# Helical binder against a lipoyl-binding domain: the interface, residue by residue

## The chemical problem of the site

The target is a lipoyl-binding domain-containing protein from the Bacteroidota/Chlorobiota group.

Target sequence: MNNEVVATIGQKTFSINASGDNRAVIDGSSYSYSFVLIKDDKYSLILNGRCYEVIASLPNNEPPTGKGEIVISLNGKIRTVQLDDARTYRLKSLFARSTAKSHHQTVRAPMPGIIARLEVSVGDEVVPGRGLLVLEAMKMENEIRSTTRGKVTRIFVDKGKIVEKGESLVIISSE

The binder is a 65-residue minibinder built from three helices.

Starting design: MSLEERFERLSEEQREELAPAGFEALGNVDMAERRGGYSPERIRRFREAAFDWIEEQLRELEREQ

This is the structural model for those sequences.
Amino acid sequence: MNNEVVATIGQKTFSINASGDNRAVIDGSSYSYSFVLIKDDKYSLILNGRCYEVIASLPNNEPPTGKGEIVISLNGKIRTVQLDDARTYRLKSLFARSTAKSHHQTVRAPMPGIIARLEVSVGDEVVPGRGLLVLEAMKMENEIRSTTRGKVTRIFVDKGKIVEKGESLVIISSE
Amino acid sequence: MSLEERFERLSEEQREELAPAGFEALGNVDMAERRGGYSPERIRRFREAAFDWIEEQLRELEREQ
Repeated sequence: MNNEVVATIGQKTFSINASGDNRAVIDGSSYSYSFVLIKDDKYSLILNGRCYEVIASLPNNEPPTGKGEIVISLNGKIRTVQLDDARTYRLKSLFARSTAKSHHQTVRAPMPGIIARLEVSVGDEVVPGRGLLVLEAMKMENEIRSTTRGKVTRIFVDKGKIVEKGESLVIISSE
Repeated sequence: MSLEERFERLSEEQREELAPAGFEALGNVDMAERRGGYSPERIRRFREAAFDWIEEQLRELEREQ
């Protein structure tokens, strides 16, 4: 469906495929229509033999070229319509859910050294700034802190372990 | 098989690796469209390129399985 558009009105979403021959498929149902500019932002819509007066602010009296918001008035009722390309909408929604569901941060050693102590355990919830462990390098204690909110899901090291720069220390997953 | 289905078949770790980058790639096309100055054809080409890039990333992750 190369020309498929997703329209969102309030909480309802509609899949629309319009071919430009005055036909549209909306959620699998086929419709024939006539949509003609009367004057300014006022249009005549004929659908299923009935005539409707539609007021819509369309730039240059043309549909938006992709993602956009349209405000329409029909039978004195005003609705805001959000438009998205359907392929983009579906894939972005899927990515957004996966990103929100789980976000991995692998905390790595910034330099070689020895783990002096751990400050968290697997299962601990952490916020930005929470100390995770202390890395001793050249007689300096370097506290390694979380930069994200989440839960500690894995710890690769323990007190006394020698680590190299870039070695994985802790995994934090956001909720 | 759609890109959506292929993505869902990845391991959770692989999905978490790809999802933020994929979201940003598609978001960049949306931003270019909103900013204006590009023809509709140019925006379609940007969108196609983003989908091609995502598919290439999927292919690479699938090989690791």

The target site is mixed. One target helix offers greasy L91, L94 and F95 among basic R87, R90 and K92. Beside it lie strands and loops with acidic D84, D85 and E143, basic R108 and R145, and open backbone. A binder must cover the greasy patch without burying charges that have no partner. Every structure and binding effect described here was computed; none was measured at the bench. The starting design had no reliable predicted pose, so its own contacts cannot be read.

## Helix 3 and the first contacts of helix 2

The first mutant carried F to A at position 51, in binder helix 3. It was predicted to bind more weakly than the starting design, which remained the best design so far. Neither protein gave a trustworthy pose, so contacts cannot explain the result. The mutation did remove a large aromatic ring, and that loss of greasy surface may have mattered.

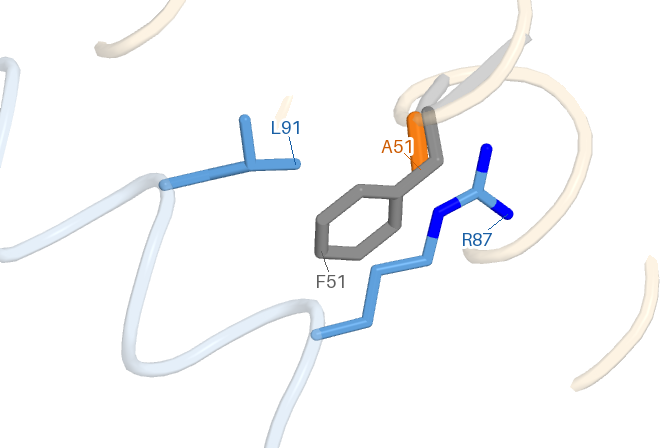
Close-up of F51A, with the old side chain in gray, the new one in orange and target residues R87 and L91 in blue. Each close-up shows one of several predicted models, with close polar atoms joined by dashes; the text counts only contacts that most of the models share.

The next mutant changed E to F at position 17, in binder helix 2. This was predicted to strengthen binding, and the mutant became the best design so far. E17 had no readable contact in the starting design; F17 was modelled against the target's T153. Exchanging a charge for a greasy ring probably suited this contact better, though without a dependable starting pose the comparison is loose.

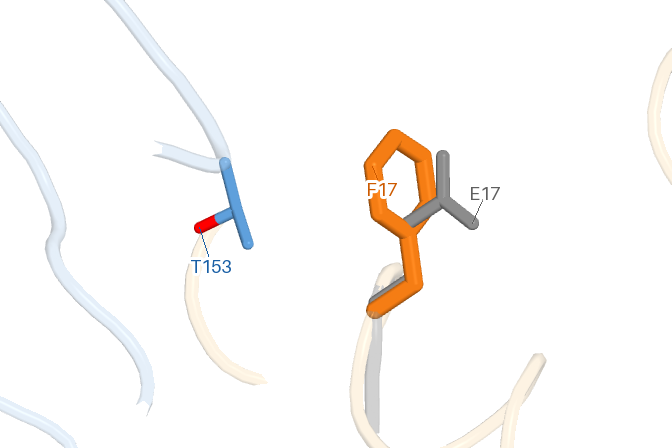
Close-up of E17F, with the target's T153 drawn.

Three mutations then came together: P to Q at position 20 and E to N at position 24, both in helix 2, and F to Y at position 51 in helix 3. The mutant was predicted to bind more tightly and became the best design so far. Before, P20 lay against the target's T99, H104 and I171, while E24 paired with R108, touched F156 and hydrogen-bonded to S168. F51 sat on R87, T88 and L91. Afterwards, the Q20 side chain hydrogen-bonded to the backbone of R108, and N24 bonded to R145 through its own backbone and, through its side chain, to R145's backbone. Y51 kept R87 and L91 and added hydrogen bonds to D85 and T88. The new polar groups plausibly helped, but the whole pose moved, and no single mutation can take the credit.

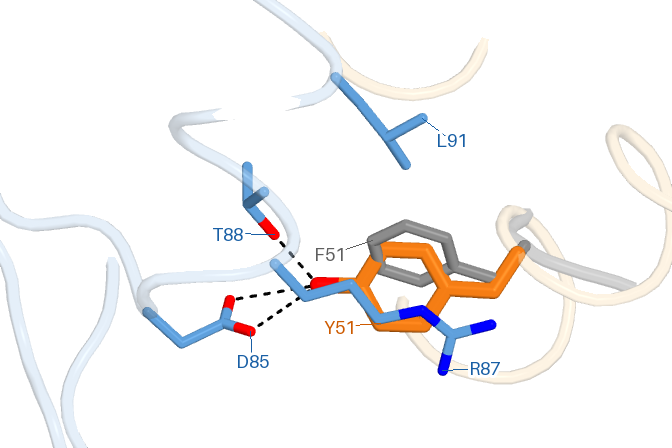
Close-up of F51Y, with target residues D85, R87, T88 and L91 drawn.

## Helix 1 and the middle of helix 2

Another mutant combined E to R at position 4 in helix 1 with F to L at 17 and N to R at 24 in helix 2. It was predicted to weaken binding greatly, and the best design so far was kept. There, E4 paired with the target's R90, F17 covered R108, P110 and K165, and N24 held R145. None of these contacts could be read in the mutant, whose pose was unreliable. Arginine at position 4 would put like charges together near R90, a likely part of the problem, but the three effects cannot be separated.

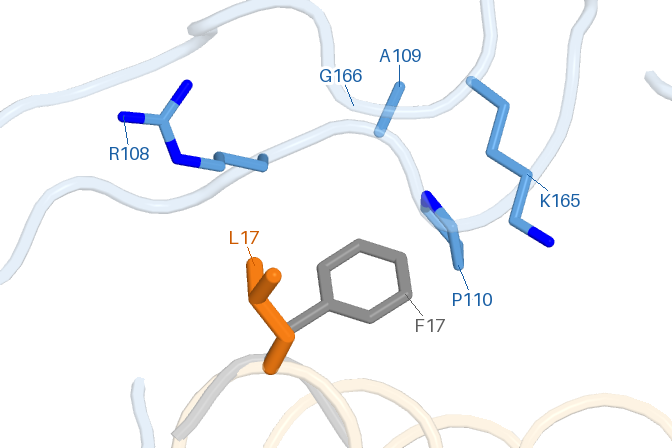
Close-up of F17L, with target residues R108, A109, P110, K165 and G166 drawn.

At position 22 of helix 2, G was changed to D. The mutant was predicted to bind far more weakly and was not carried forward. G22 had only grazed the target's F95, and the mutant's pose could not be trusted. Aspartate brings both bulk and charge to a place beside a greasy ring, which probably fits poorly.

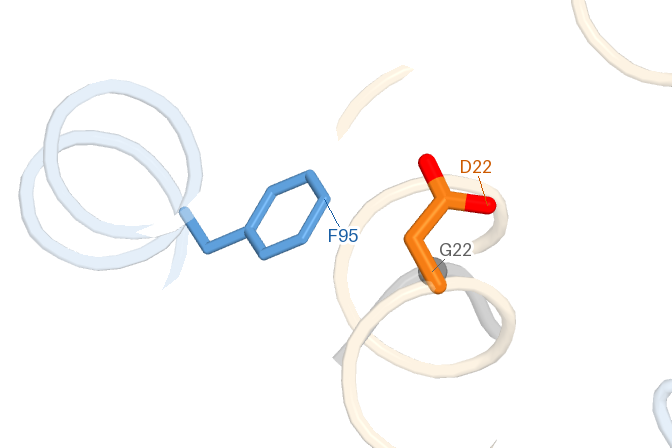
Close-up of G22D, with the target's F95 drawn.

The following mutant joined F to V at position 7 in helix 1, F to Q at 17 in helix 2, and R to G at 47 in helix 3. Predicted binding was about the same, and the best design so far stayed in place. F7 had covered the target's L94, F95 and S98; V7 kept L94 and F95. Q17 lost the contacts of F17 with R108, P110 and K165, and G47 brushed only R87, where R47 had grazed T65, K67, D85 and T88. The pose also shifted: R15 reached S98 and L18 reached F95, while D30 lost its salt bridge with K92. These gains may have offset the losses, so the result does not show that any one mutation is harmless.

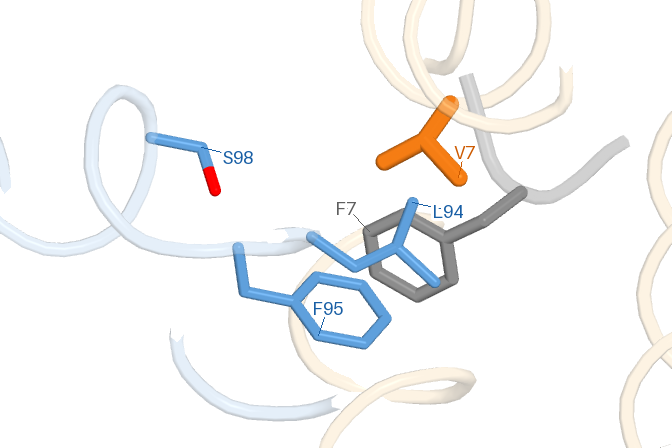
Close-up of F7V, with target residues L94, F95 and S98 drawn.

E to S at position 16, in helix 2, came next. It left predicted binding essentially unchanged, and the best design so far was retained. Both E16 and S16 made only slight contact with the target's S98, which probably explains why the loss of charge mattered little.

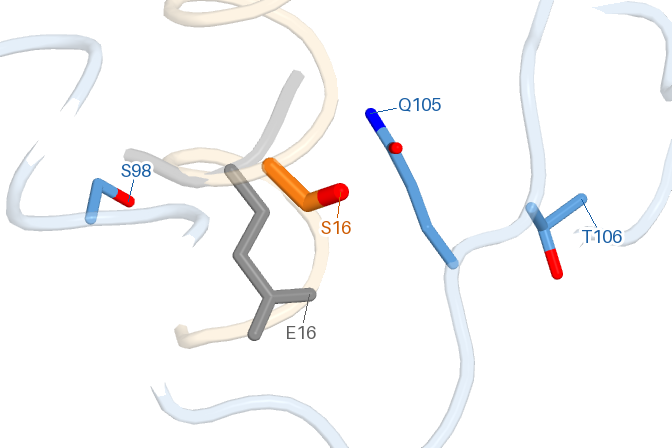
Close-up of E16S, with target residues S98, Q105 and T106 drawn.

One mutant carried F to E at position 7 in helix 1, with F to H at 23 and E to N at 33 in helix 2. It was predicted to weaken binding greatly and was set aside. In the best design so far, F7 covered L94, F95 and S98 of the target, F23 touched T147, and E33 only skimmed T65 and K67. The mutant had no dependable pose. A charged glutamate facing the greasy L94 and F95 is a plausible cause, although the other two mutations may have contributed.

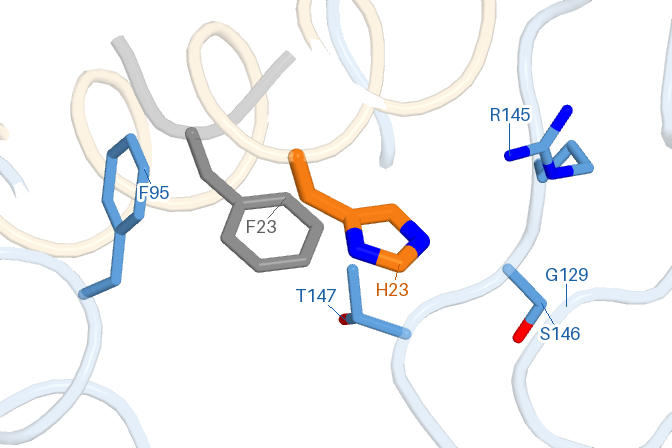
Close-up of F23H, with target residues F95, G129, R145, S146 and T147 drawn.

Position 7 was also changed alone, from F to L. Predicted binding hardly moved, and the best design so far was unchanged. L7 still covered the target's L94 and F95, giving up only S98, while L3 picked up L94 and R47 picked up D85. Leucine is also greasy, which likely preserved the main contact.

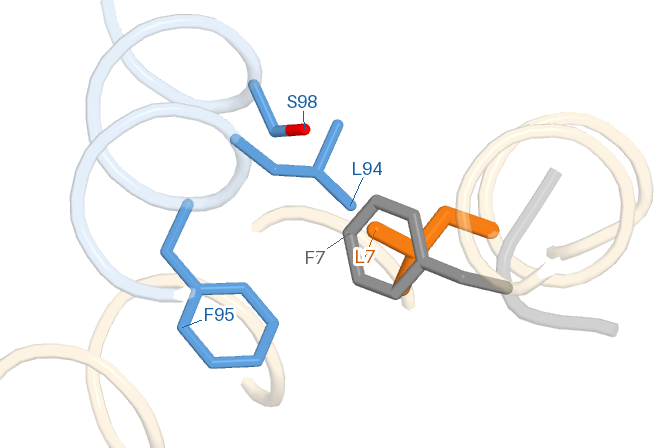
Close-up of F7L, with target residues L94, F95 and S98 drawn.

## Helix 2 across the strands, and the core of helix 3

At position 24 in helix 2, N became I. The mutant was predicted to bind about as well as the best design so far, which was kept. I24 gave up both hydrogen bonds to the target's R145 but lay against P110, N142 and I144. Greasy contact may have made up for the lost polar contact.

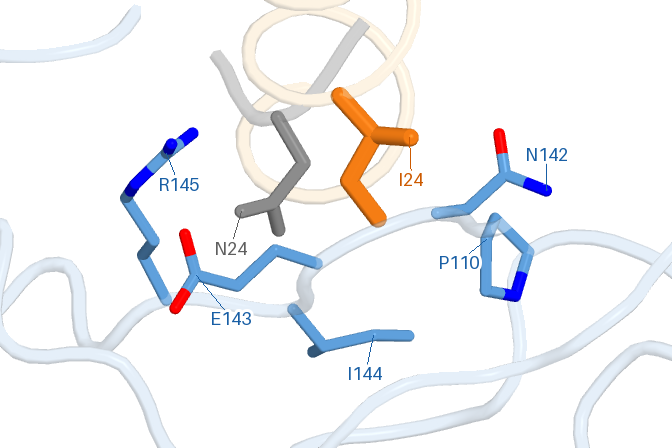
Close-up of N24I, with target residues P110, N142, E143, I144 and R145 drawn.

L to T at position 26, also in helix 2, followed. It was predicted to weaken binding and was not adopted. L26 had covered the target's K92 and F95; T26 only skimmed K92. Threonine is smaller and more polar, so it probably serves F95 less well.

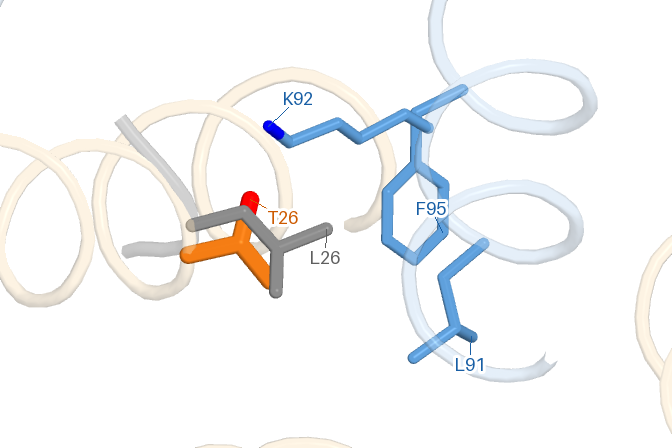
Close-up of L26T, with target residues L91, K92 and F95 drawn.

In helix 3, position 54 was changed from I to L. This mutant was predicted to bind more weakly, leaving the best design so far in place. Both side chains rested on the target's F95, and N28 even gained a hydrogen bond to the backbone of E143. The contacts therefore do not account for the loss.

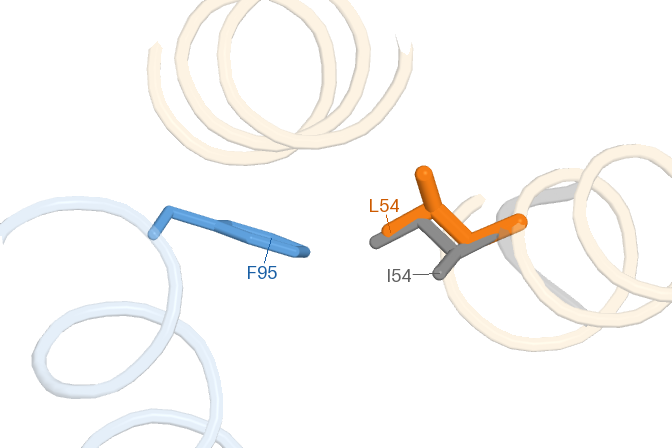
Close-up of I54L, with the target's F95 drawn.

A double mutant changed G to Y at position 27 in helix 2 and W to F at position 53 in helix 3. It was predicted to strengthen binding and became the best design so far. G27 had only grazed the target's R145, whereas Y27 covered G129 and R145. F53 kept W53's contact with M111 but lost P110. N24 and N28 also gained side-chain hydrogen bonds to the backbone of E143. The added surface of Y27 is a likely contributor, though the mutations were not tested apart.

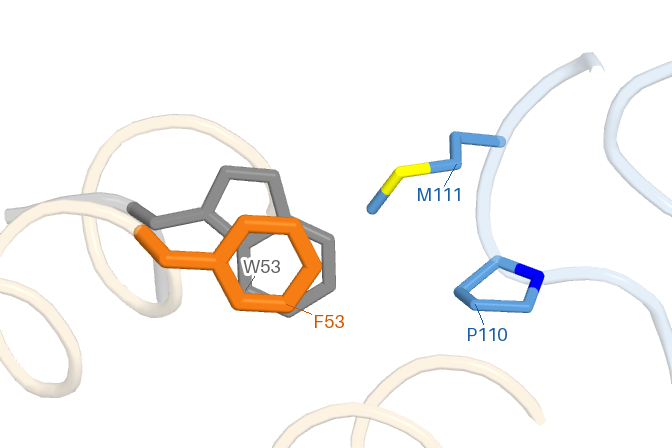
Close-up of W53F, with target residues P110 and M111 drawn.

The next mutant held F to D at position 23 and Y to F at 27, both in helix 2, and Y to Q at 51 in helix 3. It was predicted to bind more weakly, so the best design so far was kept. D23 still touched the target's T147, F27 still covered G129 and R145, and Q51 still lay on R87 and L91, with hydrogen bonds to D85, R87 and T88. The clearer losses were elsewhere: Q20 to the backbone of T106, N24 to that of E143, and R47 to K67. Those lost contacts may explain the result, but which mutation caused them is unknown.

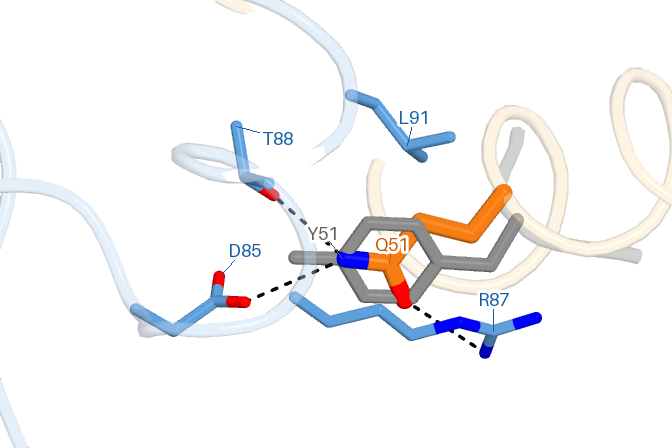
Close-up of Y51Q, with target residues D85, R87, T88 and L91 drawn.

## Position 23 and its neighbors

Position 23 was then changed alone, from F to L. The mutant was predicted to bind more tightly and became the best design so far. F23 had touched only the target's T147; L23 covered K92, F95 and T147. Nearby, L18 gained F95, and Y27 gained P128 and T147. The broader greasy contact probably helped.

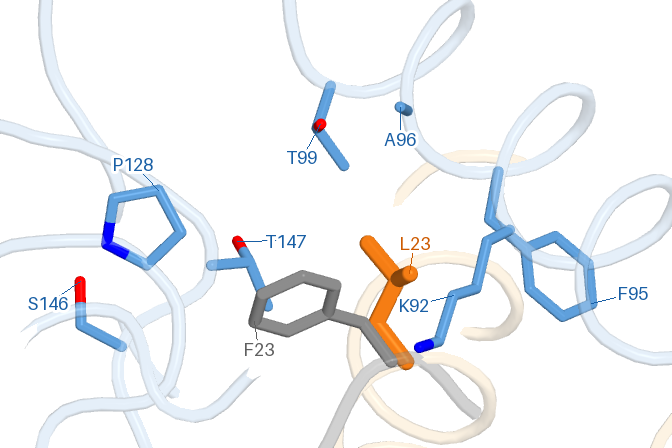
Close-up of F23L, with target residues K92, F95, A96, T99, P128, S146 and T147 drawn.

A further mutant paired E to D at position 4 in helix 1 with L to V at 23 in helix 2. It was predicted to weaken binding and was not carried forward. D4 kept the target's L94 but lost the salt bridge with R90, V23 kept F95 and T147 but lost K92, and R34 let go of P59. Both new side chains are shorter, which may explain their narrower reach; their separate costs are unknown.

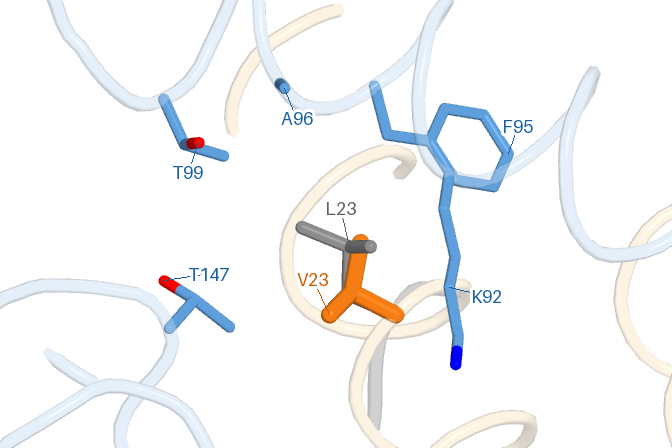
Close-up of L23V, with target residues K92, F95, A96, T99 and T147 drawn.

At position 20 in helix 2, Q was replaced by V. The mutant was predicted to bind far more weakly, and the best design so far remained. Q20 had hydrogen-bonded to the backbone of the target's T106 and R108 and lain against V107. V20 touched T147 instead. A valine side chain cannot hydrogen-bond, so it probably left those backbone groups unsatisfied.

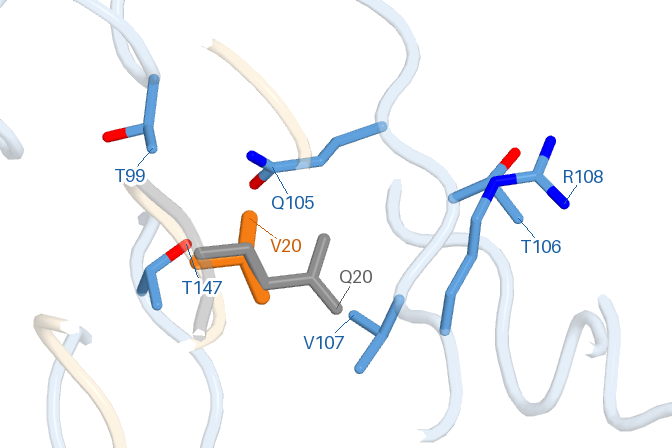
Close-up of Q20V, with target residues T99, Q105, T106, V107, R108 and T147 drawn.

Position 17 in helix 2 was changed from F to A. This was predicted to weaken binding, and the mutant was rejected. F17 had covered the target's P110 and K165; A17 made no lasting contact. Alanine is probably too small to replace the ring here.

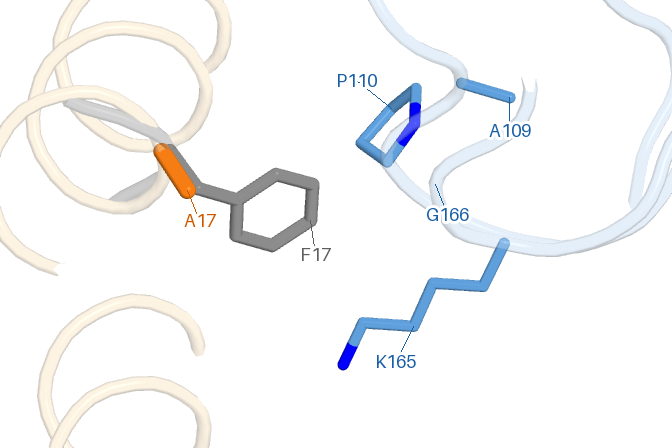
Close-up of F17A, with target residues A109, P110, K165 and G166 drawn.

The overall best was therefore the F23L mutant, which also carried E17F, P20Q, E24N, G27Y, F51Y and W53F. It was predicted to bind far more tightly than the starting design, with a confident modelled interface.

Final design: MSLEERFERLSEEQREFLAQAGLNALYNVDMAERRGGYSPERIRRFREAAYDFIEEQLRELEREQ

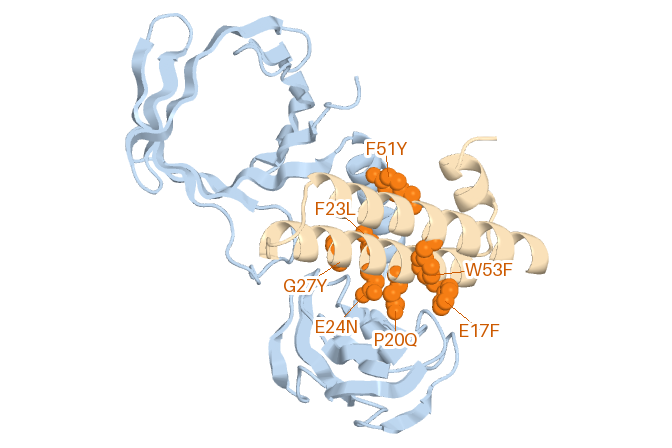
The whole final complex, with the target in pale blue, the binder in pale orange and the side chains that differ from the start as orange spheres.

## What this target wants from a binder

The predictions favor a greasy center over the target's L94 and F95. Binder position 7 tolerated F or L, while glutamate appeared only in a much weaker combination. Leucine was favored at 23 and 26, and isoleucine at 54. Position 22 is best left as glycine, since aspartate there was predicted to be very costly.

Around that center, polar groups need partners. Q20 is the clearest case: its side chain reaches the target's backbone at T106 and R108, and valine was a poor substitute. At 24, asparagine meets the backbone of E143 and R145, yet isoleucine did about as well in an earlier design. An acid at position 4 suits R90; glutamate is the safer choice, though its alternatives were tested only in combinations.

At the edges, F17 was favored over alanine against P110 and K165, although glutamine was tolerated in one shifted, combined mutant. Tyrosine at 27 and 51 offers both surface and polarity, but support for each comes from combined mutations. The main things to avoid are charges facing L94 and F95, small side chains where broad contact is needed, and greasy replacements for Q20.